# Varying an antibody against a HigA antidote protein

Our target is a bacterial addiction module antidote protein of the HigA family.

Here is its sequence: MIRVPTHREPTHPGEMLLEEFLQPMDITQRELAAAIHVPYQRINELVNKKRGVTPSTALRLARFFGVSADFWLNLQMRWDLFKAE

And here is our starting antibody Fv, numbered sequentially along each chain: VH: QVQLVESGGGVVRPGRSLRLSCAASGFTISKSSMNWVRQAPGKGLEWVAYILYVFALTYYRDSVKGRFTISRDDSKNTLYLQMNSLRTEDTAVYYCARDDKLETNGQENYDAMGVWGLGTTVTVSS VL: DIVMTQSPLSLSVTPGEPASISCRSSQSLLEPDESLDVDWYLQKPGHSPQLLIYLASNRFSGVPDRFSGSGSGTEYTLKISRVEAEDVGVYYCMQFLGGKKTFGQGTKLEIK

Structure prediction before any mutation:
């Protein structure tokens, strides 16, 4: 009998950014990119889970949204750990 | 109908001030990111200033930073450009422009200047 | 400062023939495989600018399908498959990075 894994995929930092910050605040990805001085593509790829959050990006998001950089980096770390398993 | 109408242009001496207005109709200015773009006589387009609707964050081209202030009055549905310490190189037609929310890959996740006014002329000369 | 360089600066085209305008950014990318936010504008004689293409390749509402855009990294191209008389004007690329918008110098398109 093959055991099916029961734990869930953790929330990607890009999913958190889109669903809990950008959408509720009615901010487009381009507006965020402007505000934190990065290319639009970096935000779009992060939101689409094609890019991780780096320490540099985490600091920029932290300054803009008023949360700690550790919030973003912990999401990334949990994502990376899950994908390595 | 969505429309932007600029006013407040004129002829002034260097060192003086002017305030440009951009009256918006057909939409709520407080829900849009807004731009000022200028064009010197016979020259190309030059972005001047930008106000994000989120927290009213403002951005300026380096040559006007500290001299120009972009702002809006939500009760009058009007965008402003306060221009202080004017120089001859500020002579231009000034356009206001609204960022439109635009789709990429089926999502409204981008913005670009989709609505433009007709412009107002500023001439700075001795 | 970022510089957007357009080529050619002037273009004279026989009606029905194709046209191509390139735009190159001086900006080095911050991370591998990043592309720039490039939009294209047309200013017809005596008119305000109008948006044609956004994010390199997306046509704005009402723009004919003879206009197309492409590019990645620091180099971008606007193409018109069959130039018509109404296409006369000055074409600008624009980049948005670092909280600043930067236009190219413009490319004047004329009919032969």
């Amino acid at each position: 009998m093959i055991r099916v894994p029961t734990h869930r995929e953790p929330t990607h930092p890009g999913e958190m950014l889109l669903e809990e910050f950008l959408q509720p605040m009615d901010i487009t990805q381009r507006e965020l990119a402007a505000a934190i001085h990065v290319p639009y593509q970096r935000i779009n790829e992060l939101v689409n889970k094609k890019r991780g959050v780096t320490p540099s990006t985490a600091l920029r998001l932290a300054r803009f949204f008023g949360v700690s950089a550790d919030f973003w980096l912990n999401l990334q770390m949990r994502w990376d750990l899950f994908k390595a398993e | 109908q969505v429309q932007l109408v600029e006013s407040g242009g004129g002829v002034v001496r260097p060192g003086r001030s002017l305030r440009l207005s951009c009256a918006a109709s057909g939409f709520t200015i407080s829900k849009s990111s807004m731009n000022w773009v200028r064009q010197a006589p016979g020259k190309g387009l030059e972005w001047v200033a930008y106000i994000l609707y989120v927290f009213a964050l403002t951005y300026y081209r380096d040559s006007v930073k500290g001299r120009f202030t972009i702002s809006r009055d939500d009760s009058k549905n009007t965008l402003y450009l306060q221009m202080n310490s004017l120089r001859t190189e500020d002579t231009a037609v000034y356009y206001c422009a609204r960022d439109d929310k635009l789709e990429t890959n089926g999502q409204e996740n981008y913005d670009a200047m989709g609505v433009w006014g007709l412009g107002t002329t500023v001439t700075v000369s001795s | 400062d970022i510089v957007m360089t357009q080529s050619p600066l002037s273009l004279s085209v026989t009606p029905g023939e194709p046209a191509s305008i390139s735009c190159r950014s001086s900006q080095s990318l911050l991370e591998p495989d990043e592309s720039l936010d490039v939009d294209w504008y047309l200013q017809k004689p005596g008119h305000s600018p109008q948006l044609l293409i956004y994010l390199a390749s997306n046509r704005f509402s009402g723009v004919p399908d003879r206009f197309s855009g492409s590019g990645s990294g620091t180099e971008y191209t606007l193409k018109i498959s069959r130039v018509e008389a109404e296409d006369v004007g000055v074409y600008y690329c624009m980049q948005f990075l670092g909280g600043k918008k930067t236009f190219g110098q413009g490319t004047k398109l004329e009919i032969k």

Every gain, loss and tie I describe, like every structure, is computed rather than measured.

## 1. L:D37W and L:G99N

We begin with two light-chain substitutions, L:D37W and L:G99N. Taken together, they are predicted to bind the target far less tightly than the start, our first working design. L:Asp37 lies against the target's Tyr40 and hydrogen-bonds to its backbone, while the backbone of L:Gly99 bonds to His37. (Target residues carry no prefix; H: and L: mark the antibody's chains.) The candidate yields no reliable binding geometry, so we cannot apportion blame, and we keep neither substitution.

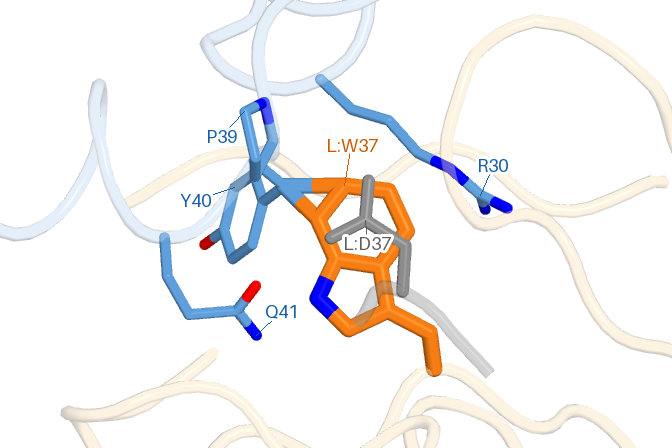
Here is L:D37W near Arg30, Pro39, Tyr40 and Gln41, with the old side chain gray, the new one orange and target residues blue. Dashes in these pictures mark polar contacts in a single prediction; the text follows the consensus of the predictions, so the two can differ.

## 2. H:F55Q and L:G98Y

Against the target, the form with H:F55Q and L:G98Y is predicted to perform better than the working design. H:Phe55 rests on Met25 and Phe64, and glutamine retains only Phe64. Meanwhile, L:Tyr98 trades glycine's backbone hydrogen bond to His37 for packing against that residue. An aromatic ring plausibly suits histidine, but either substitution could be responsible. We carry both forward.

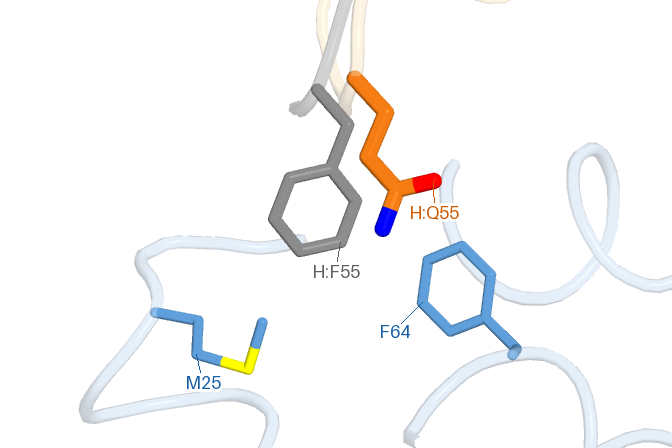
We see H:F55Q beside the target's Met25 and Phe64.

## 3. H:Q107I and L:E34G

Grafting H:Q107I and L:E34G onto the working design loosens its predicted grip. H:Gln107 only grazes Gln29, and isoleucine only grazes Gln23. L:Glu34, however, packs against Pro39 and forms a salt bridge with Arg42, whereas glycine merely brushes Gln41. The antibody also shifts, losing the H:Tyr53 bond to Asp26's backbone and the L:Glu31 salt bridge to Arg51. I suspect the missing negative charge, though this pair cannot prove it. We drop both.

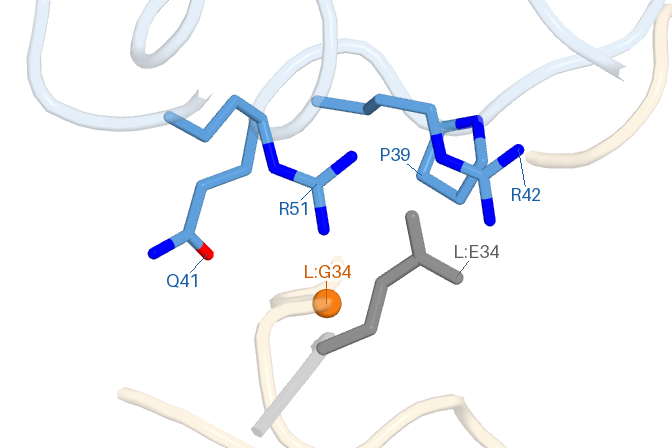
This is L:E34G with the target's Pro39, Gln41, Arg42 and Arg51.

## 4. H:L52F

Taken alone, the H:L52F variant is expected to bind about as tightly as the working design. Leucine touches Glu31 and Ala35. Phenylalanine touches only Glu31, and nearby H:Val54 loses Phe64. The larger ring seems to buy no extra packing, so leucine stays.

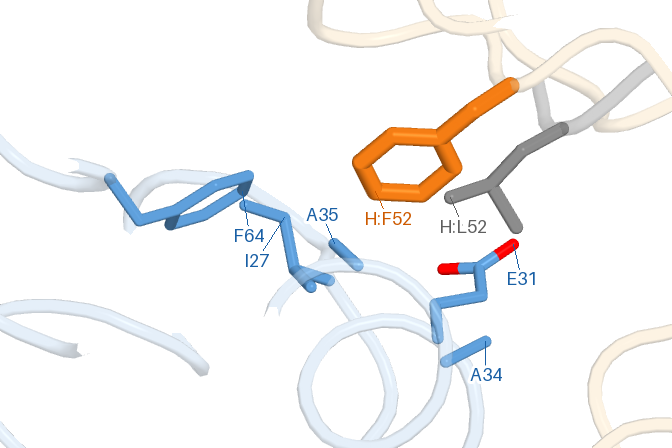
H:L52F appears among the target's Ile27, Glu31, Ala34, Ala35 and Phe64.

## 5. L:L97I and L:G99R

The form combining L:L97I and L:G99R performs, by prediction, on a par with the working design. Isoleucine keeps leucine's contact with Pro39 but gives up Val38. Where L:Gly99 now hardly reaches His37, arginine packs against it and hydrogen-bonds to the backbones of Ala34 and Ala35. The heavy chain's second binding loop makes some contacts and breaks others. Perhaps these changes cancel, and we keep neither substitution.

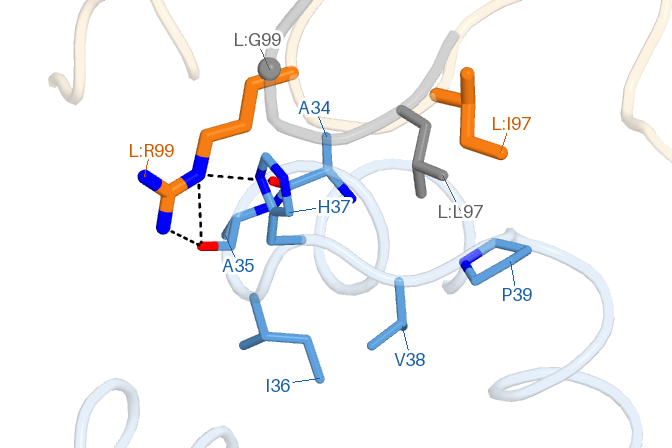
Here are L:G99R and L:L97I with the target stretch from Ala34 to Pro39.

## 6. H:S33Y and H:N109Y

Adding H:S33Y and H:N109Y to the working design greatly loosens its modelled grip. H:Ser33 sits just within reach of Glu31, while H:Asn109 lies against Gln29 and shares a backbone hydrogen bond with Arg30. Tyrosine may crowd either site, but the candidate cannot be placed on the target with any confidence, so that remains a guess. We leave both behind.

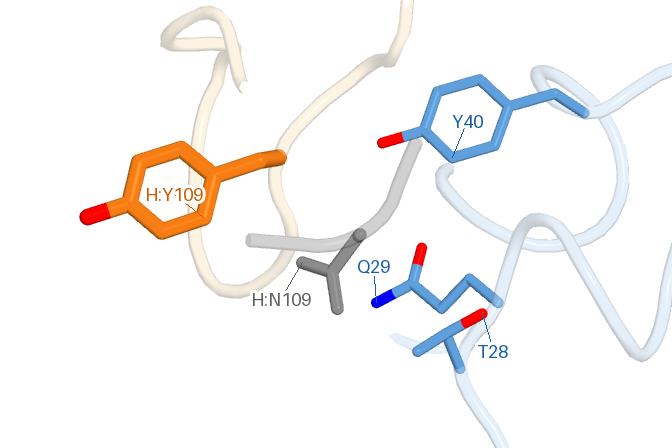
We see H:N109Y with the target's Thr28, Gln29 and Tyr40.

## 7. L:G99L

On its own, the L:G99L variant is predicted to bind far less tightly than the working design. Glycine scarcely contacts His37, yet with leucine no dependable complex emerges. Is it simply size? Probably not, since arginine is tolerated here alongside L:L97I. My inference is that a flexible polar chain can satisfy the target's nearby backbone, while a branched, greasy one cannot. Glycine stays.

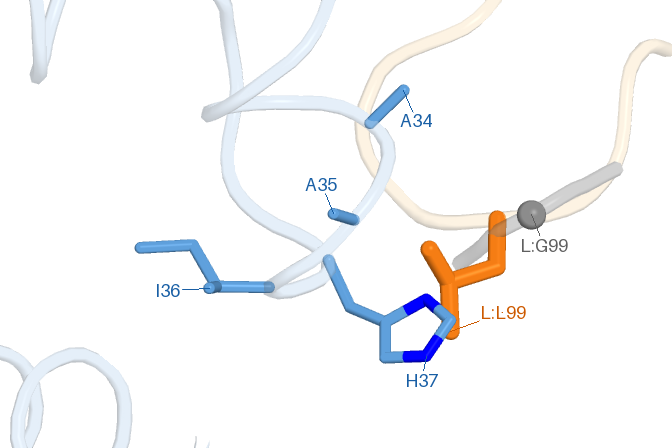
L:G99L is laid onto the earlier design's pose, beside the target's Ala34, Ala35, Ile36 and His37.

## 8. H:V54M and L:D39Q

Against the target, the H:V54M and L:D39Q form is computed to perform far worse than the working design. H:Val54 nestles against Ile27, Glu31 and Phe64, and L:Asp39 lies at the edge of Arg30's reach. We have no trustworthy structure for their replacements. Removing a negative charge near arginine could matter even without close contact, but this candidate does not separate the substitutions. Neither goes forward.

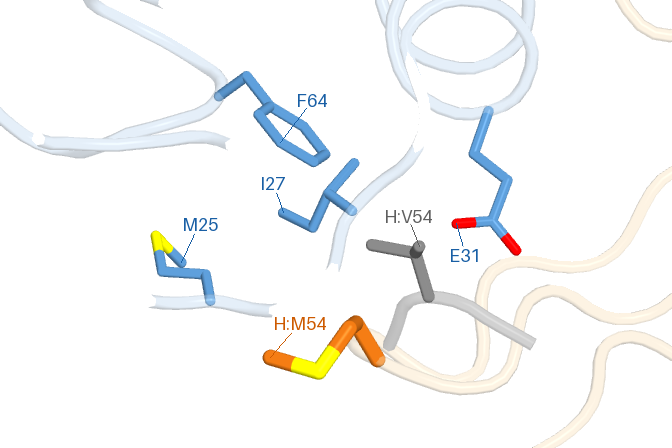
This is H:V54M among the target's Met25, Ile27, Glu31 and Phe64.

## 9. H:V54N

Grafting H:V54N onto the working design leaves its predicted grip essentially unchanged. Valine's packing on Ile27, Glu31 and Phe64 gives way to glancing contact with Asp26 and Ile27. H:Leu52, H:Tyr53 and H:Tyr59 lose packing too. The contacts would suggest a loss, so they do not explain the tie. We stay with valine.

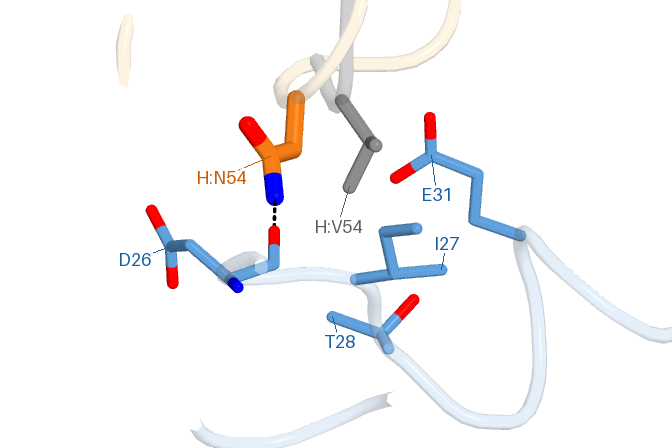
For H:V54N, the old binder is laid onto the new pose, near the target's Asp26, Ile27, Thr28 and Glu31.

## 10. H:Y53H

Taken alone, the H:Y53H variant is predicted to bind more tightly than the working design. Both residues hydrogen-bond to Asp26's backbone, but histidine packs against Asp26 where tyrosine leans on Glu31. Elsewhere, L:Asp37 gains a backbone hydrogen bond with Arg30, while H:Leu52, H:Val54 and H:Tyr59 shed some packing. A smaller polar ring may fit better between these acidic target residues. This becomes our working design.

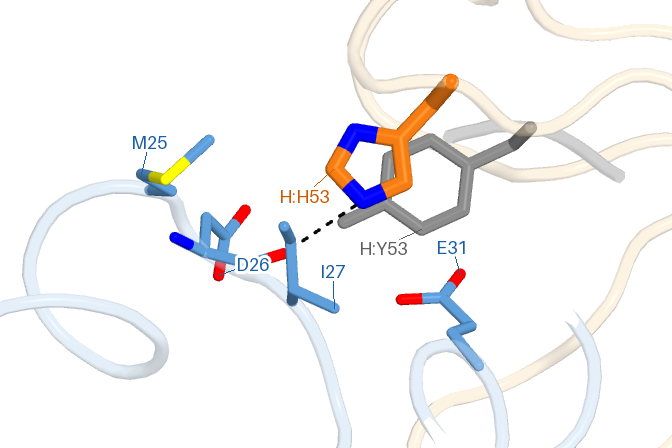
H:Y53H appears with the target's Met25, Asp26, Ile27 and Glu31.

## 11. H:Y110W

The H:Y110W form is expected to perform on a par with the working design. Tryptophan preserves tyrosine's packing against Arg30 and Tyr40 but loses its hydrogen bond to Arg30. L:Asp37 lets go of both target residues, while H:Lys101 and H:Asp111 gain packing on Asp26 and Glu31, respectively. An aromatic face seems to matter more here than the hydroxyl. We retain tyrosine.

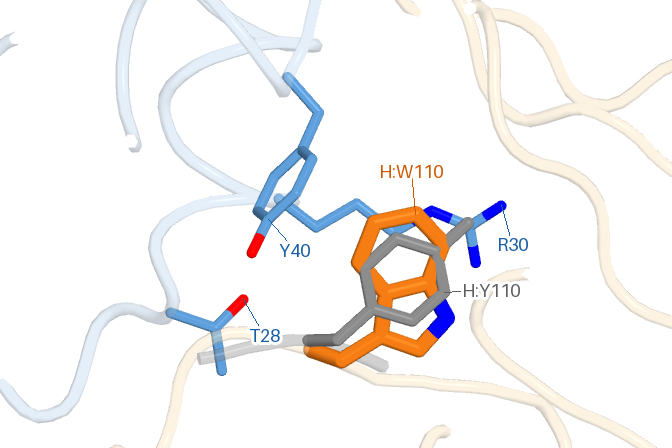
Here is H:Y110W beside the target's Thr28, Arg30 and Tyr40.

## 12. H:S33R

Putting H:S33R into the working design loosens its computed grip. Serine now hydrogen-bonds to Glu31, and arginine replaces that with packing and a salt bridge. That sounds attractive, but confining a long, charged side chain may cost more than the bridge repays. L:Asp33 also loses a backbone hydrogen bond with Gln41. Serine stays.

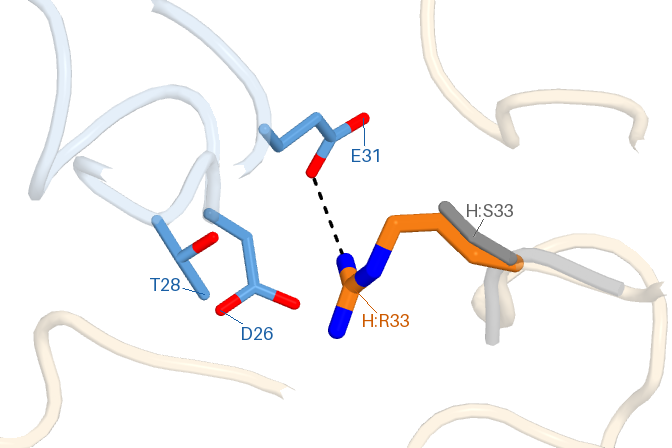
We see H:S33R with the target's Asp26, Thr28 and Glu31.

## 13. L:K101S

By itself, the L:K101S variant is predicted to bind more tightly than the working design. Neither lysine nor serine makes lasting contact with the target, so the effect is presumably indirect. H:Leu52 and H:Leu57 gain packing on Ala35, and H:Tyr59 bonds to Ala34's backbone, while H:Tyr110 and L:Asp37 lose polar contacts with Arg30. The smaller, neutral residue may let the loops settle differently. We carry it forward.

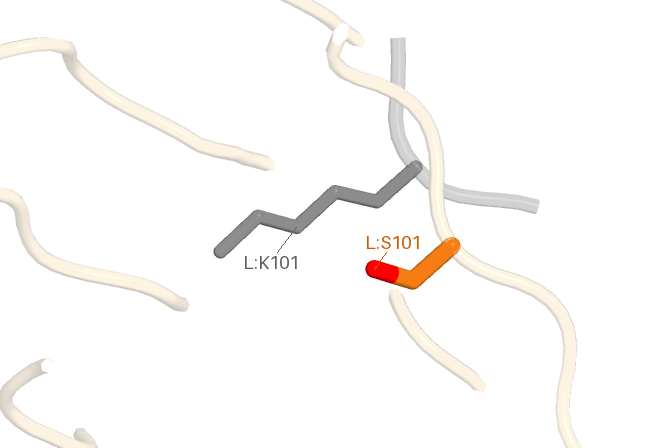
This is L:K101S, with no target residue close enough to draw.

## 14. H:V54W

Against the target, the H:V54W form is modelled as roughly matching the working design. Valine now touches only Ile27, whereas tryptophan spans Met25, Ile27 and Phe64. But H:Gln55 loses its hold on Phe64, and H:Leu52 loses Ala35. The big ring apparently gains at its neighbours' expense, and we keep valine.

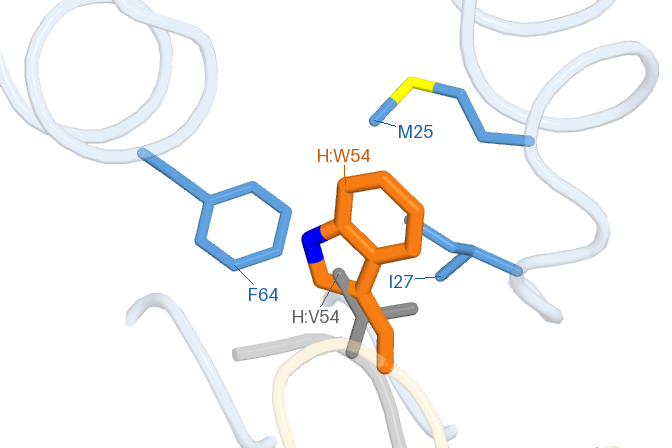
H:V54W appears beside the target's Met25, Ile27 and Phe64.

## 15. H:N109K

Grafting H:N109K onto the working design leaves its expected grip about the same. Lysine keeps asparagine's packing and backbone-to-backbone bond with Gln29 but loses the additional hydrogen bond, and L:Leu30 slips off Pro39. Backbone pairing needs no particular side-chain group, which may explain the tolerance. Asparagine stays.

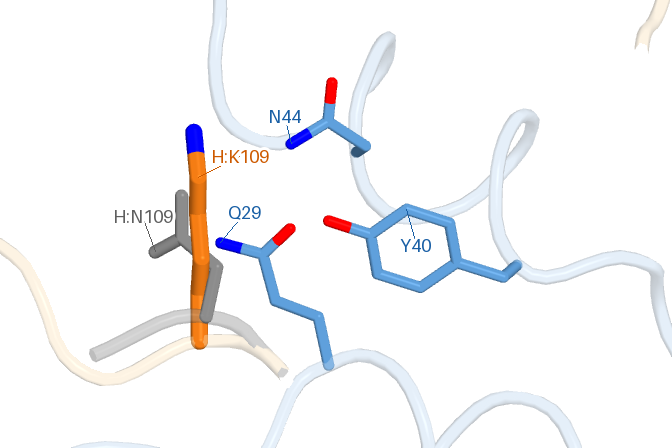
Here is H:N109K with the target's Gln29, Tyr40 and Asn44.

## What this target wants

Our best design is candidate 13, which carries H:Y53H, H:F55Q, L:G98Y and L:K101S. It is predicted to bind far better than the start, with a confidently modelled interface.

Here is its sequence: VH: QVQLVESGGGVVRPGRSLRLSCAASGFTISKSSMNWVRQAPGKGLEWVAYILHVQALTYYRDSVKGRFTISRDDSKNTLYLQMNSLRTEDTAVYYCARDDKLETNGQENYDAMGVWGLGTTVTVSS VL: DIVMTQSPLSLSVTPGEPASISCRSSQSLLEPDESLDVDWYLQKPGHSPQLLIYLASNRFSGVPDRFSGSGSGTEYTLKISRVEAEDVGVYYCMQFLYGKSTFGQGTKLEIK

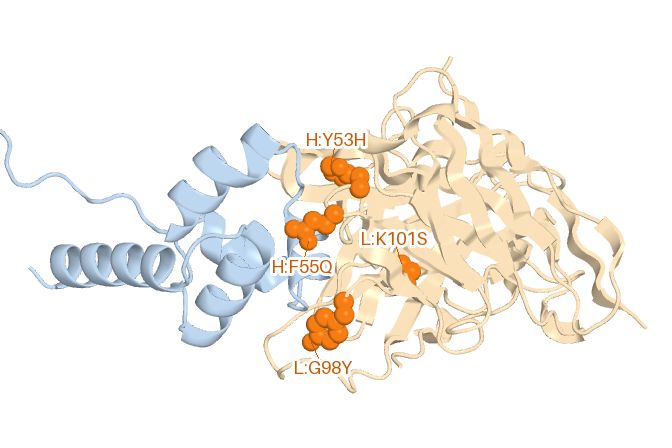
The whole final complex shows the target in pale blue, the binder in pale orange and the side chains that differ from the start as orange spheres.

So what do the predictions favor? Around the target's Arg30 and Tyr40, they favor acids and aromatic rings: H:Asp111 and L:Asp39 form salt bridges with Arg30, L:Phe96 packs against it, L:Asp37 meets Tyr40, and H:Tyr110 covers both. Further charge pairs join L:Glu34 to Arg42 and H:Lys101 to Asp26, while H:Asn109 holds Gln29 through its backbone.

Near Asp26 and Glu31, they favor compact hydrogen-bonding residues, H:His53 and H:Ser33. They also favor H:Gln55 on Phe64 and L:Tyr98 on His37 and Val38, tested only as a pair, and serine over lysine at L:101, outside direct contact.

Extra bulk at H:52, H:54 or H:110 brings no predicted benefit. The predictions argue against leucine at L:99 and arginine at H:33. Less certainly, because these substitutions come in pairs, they discourage tyrosines at H:33 and H:109 and removing the acids at L:34, L:37 and L:39.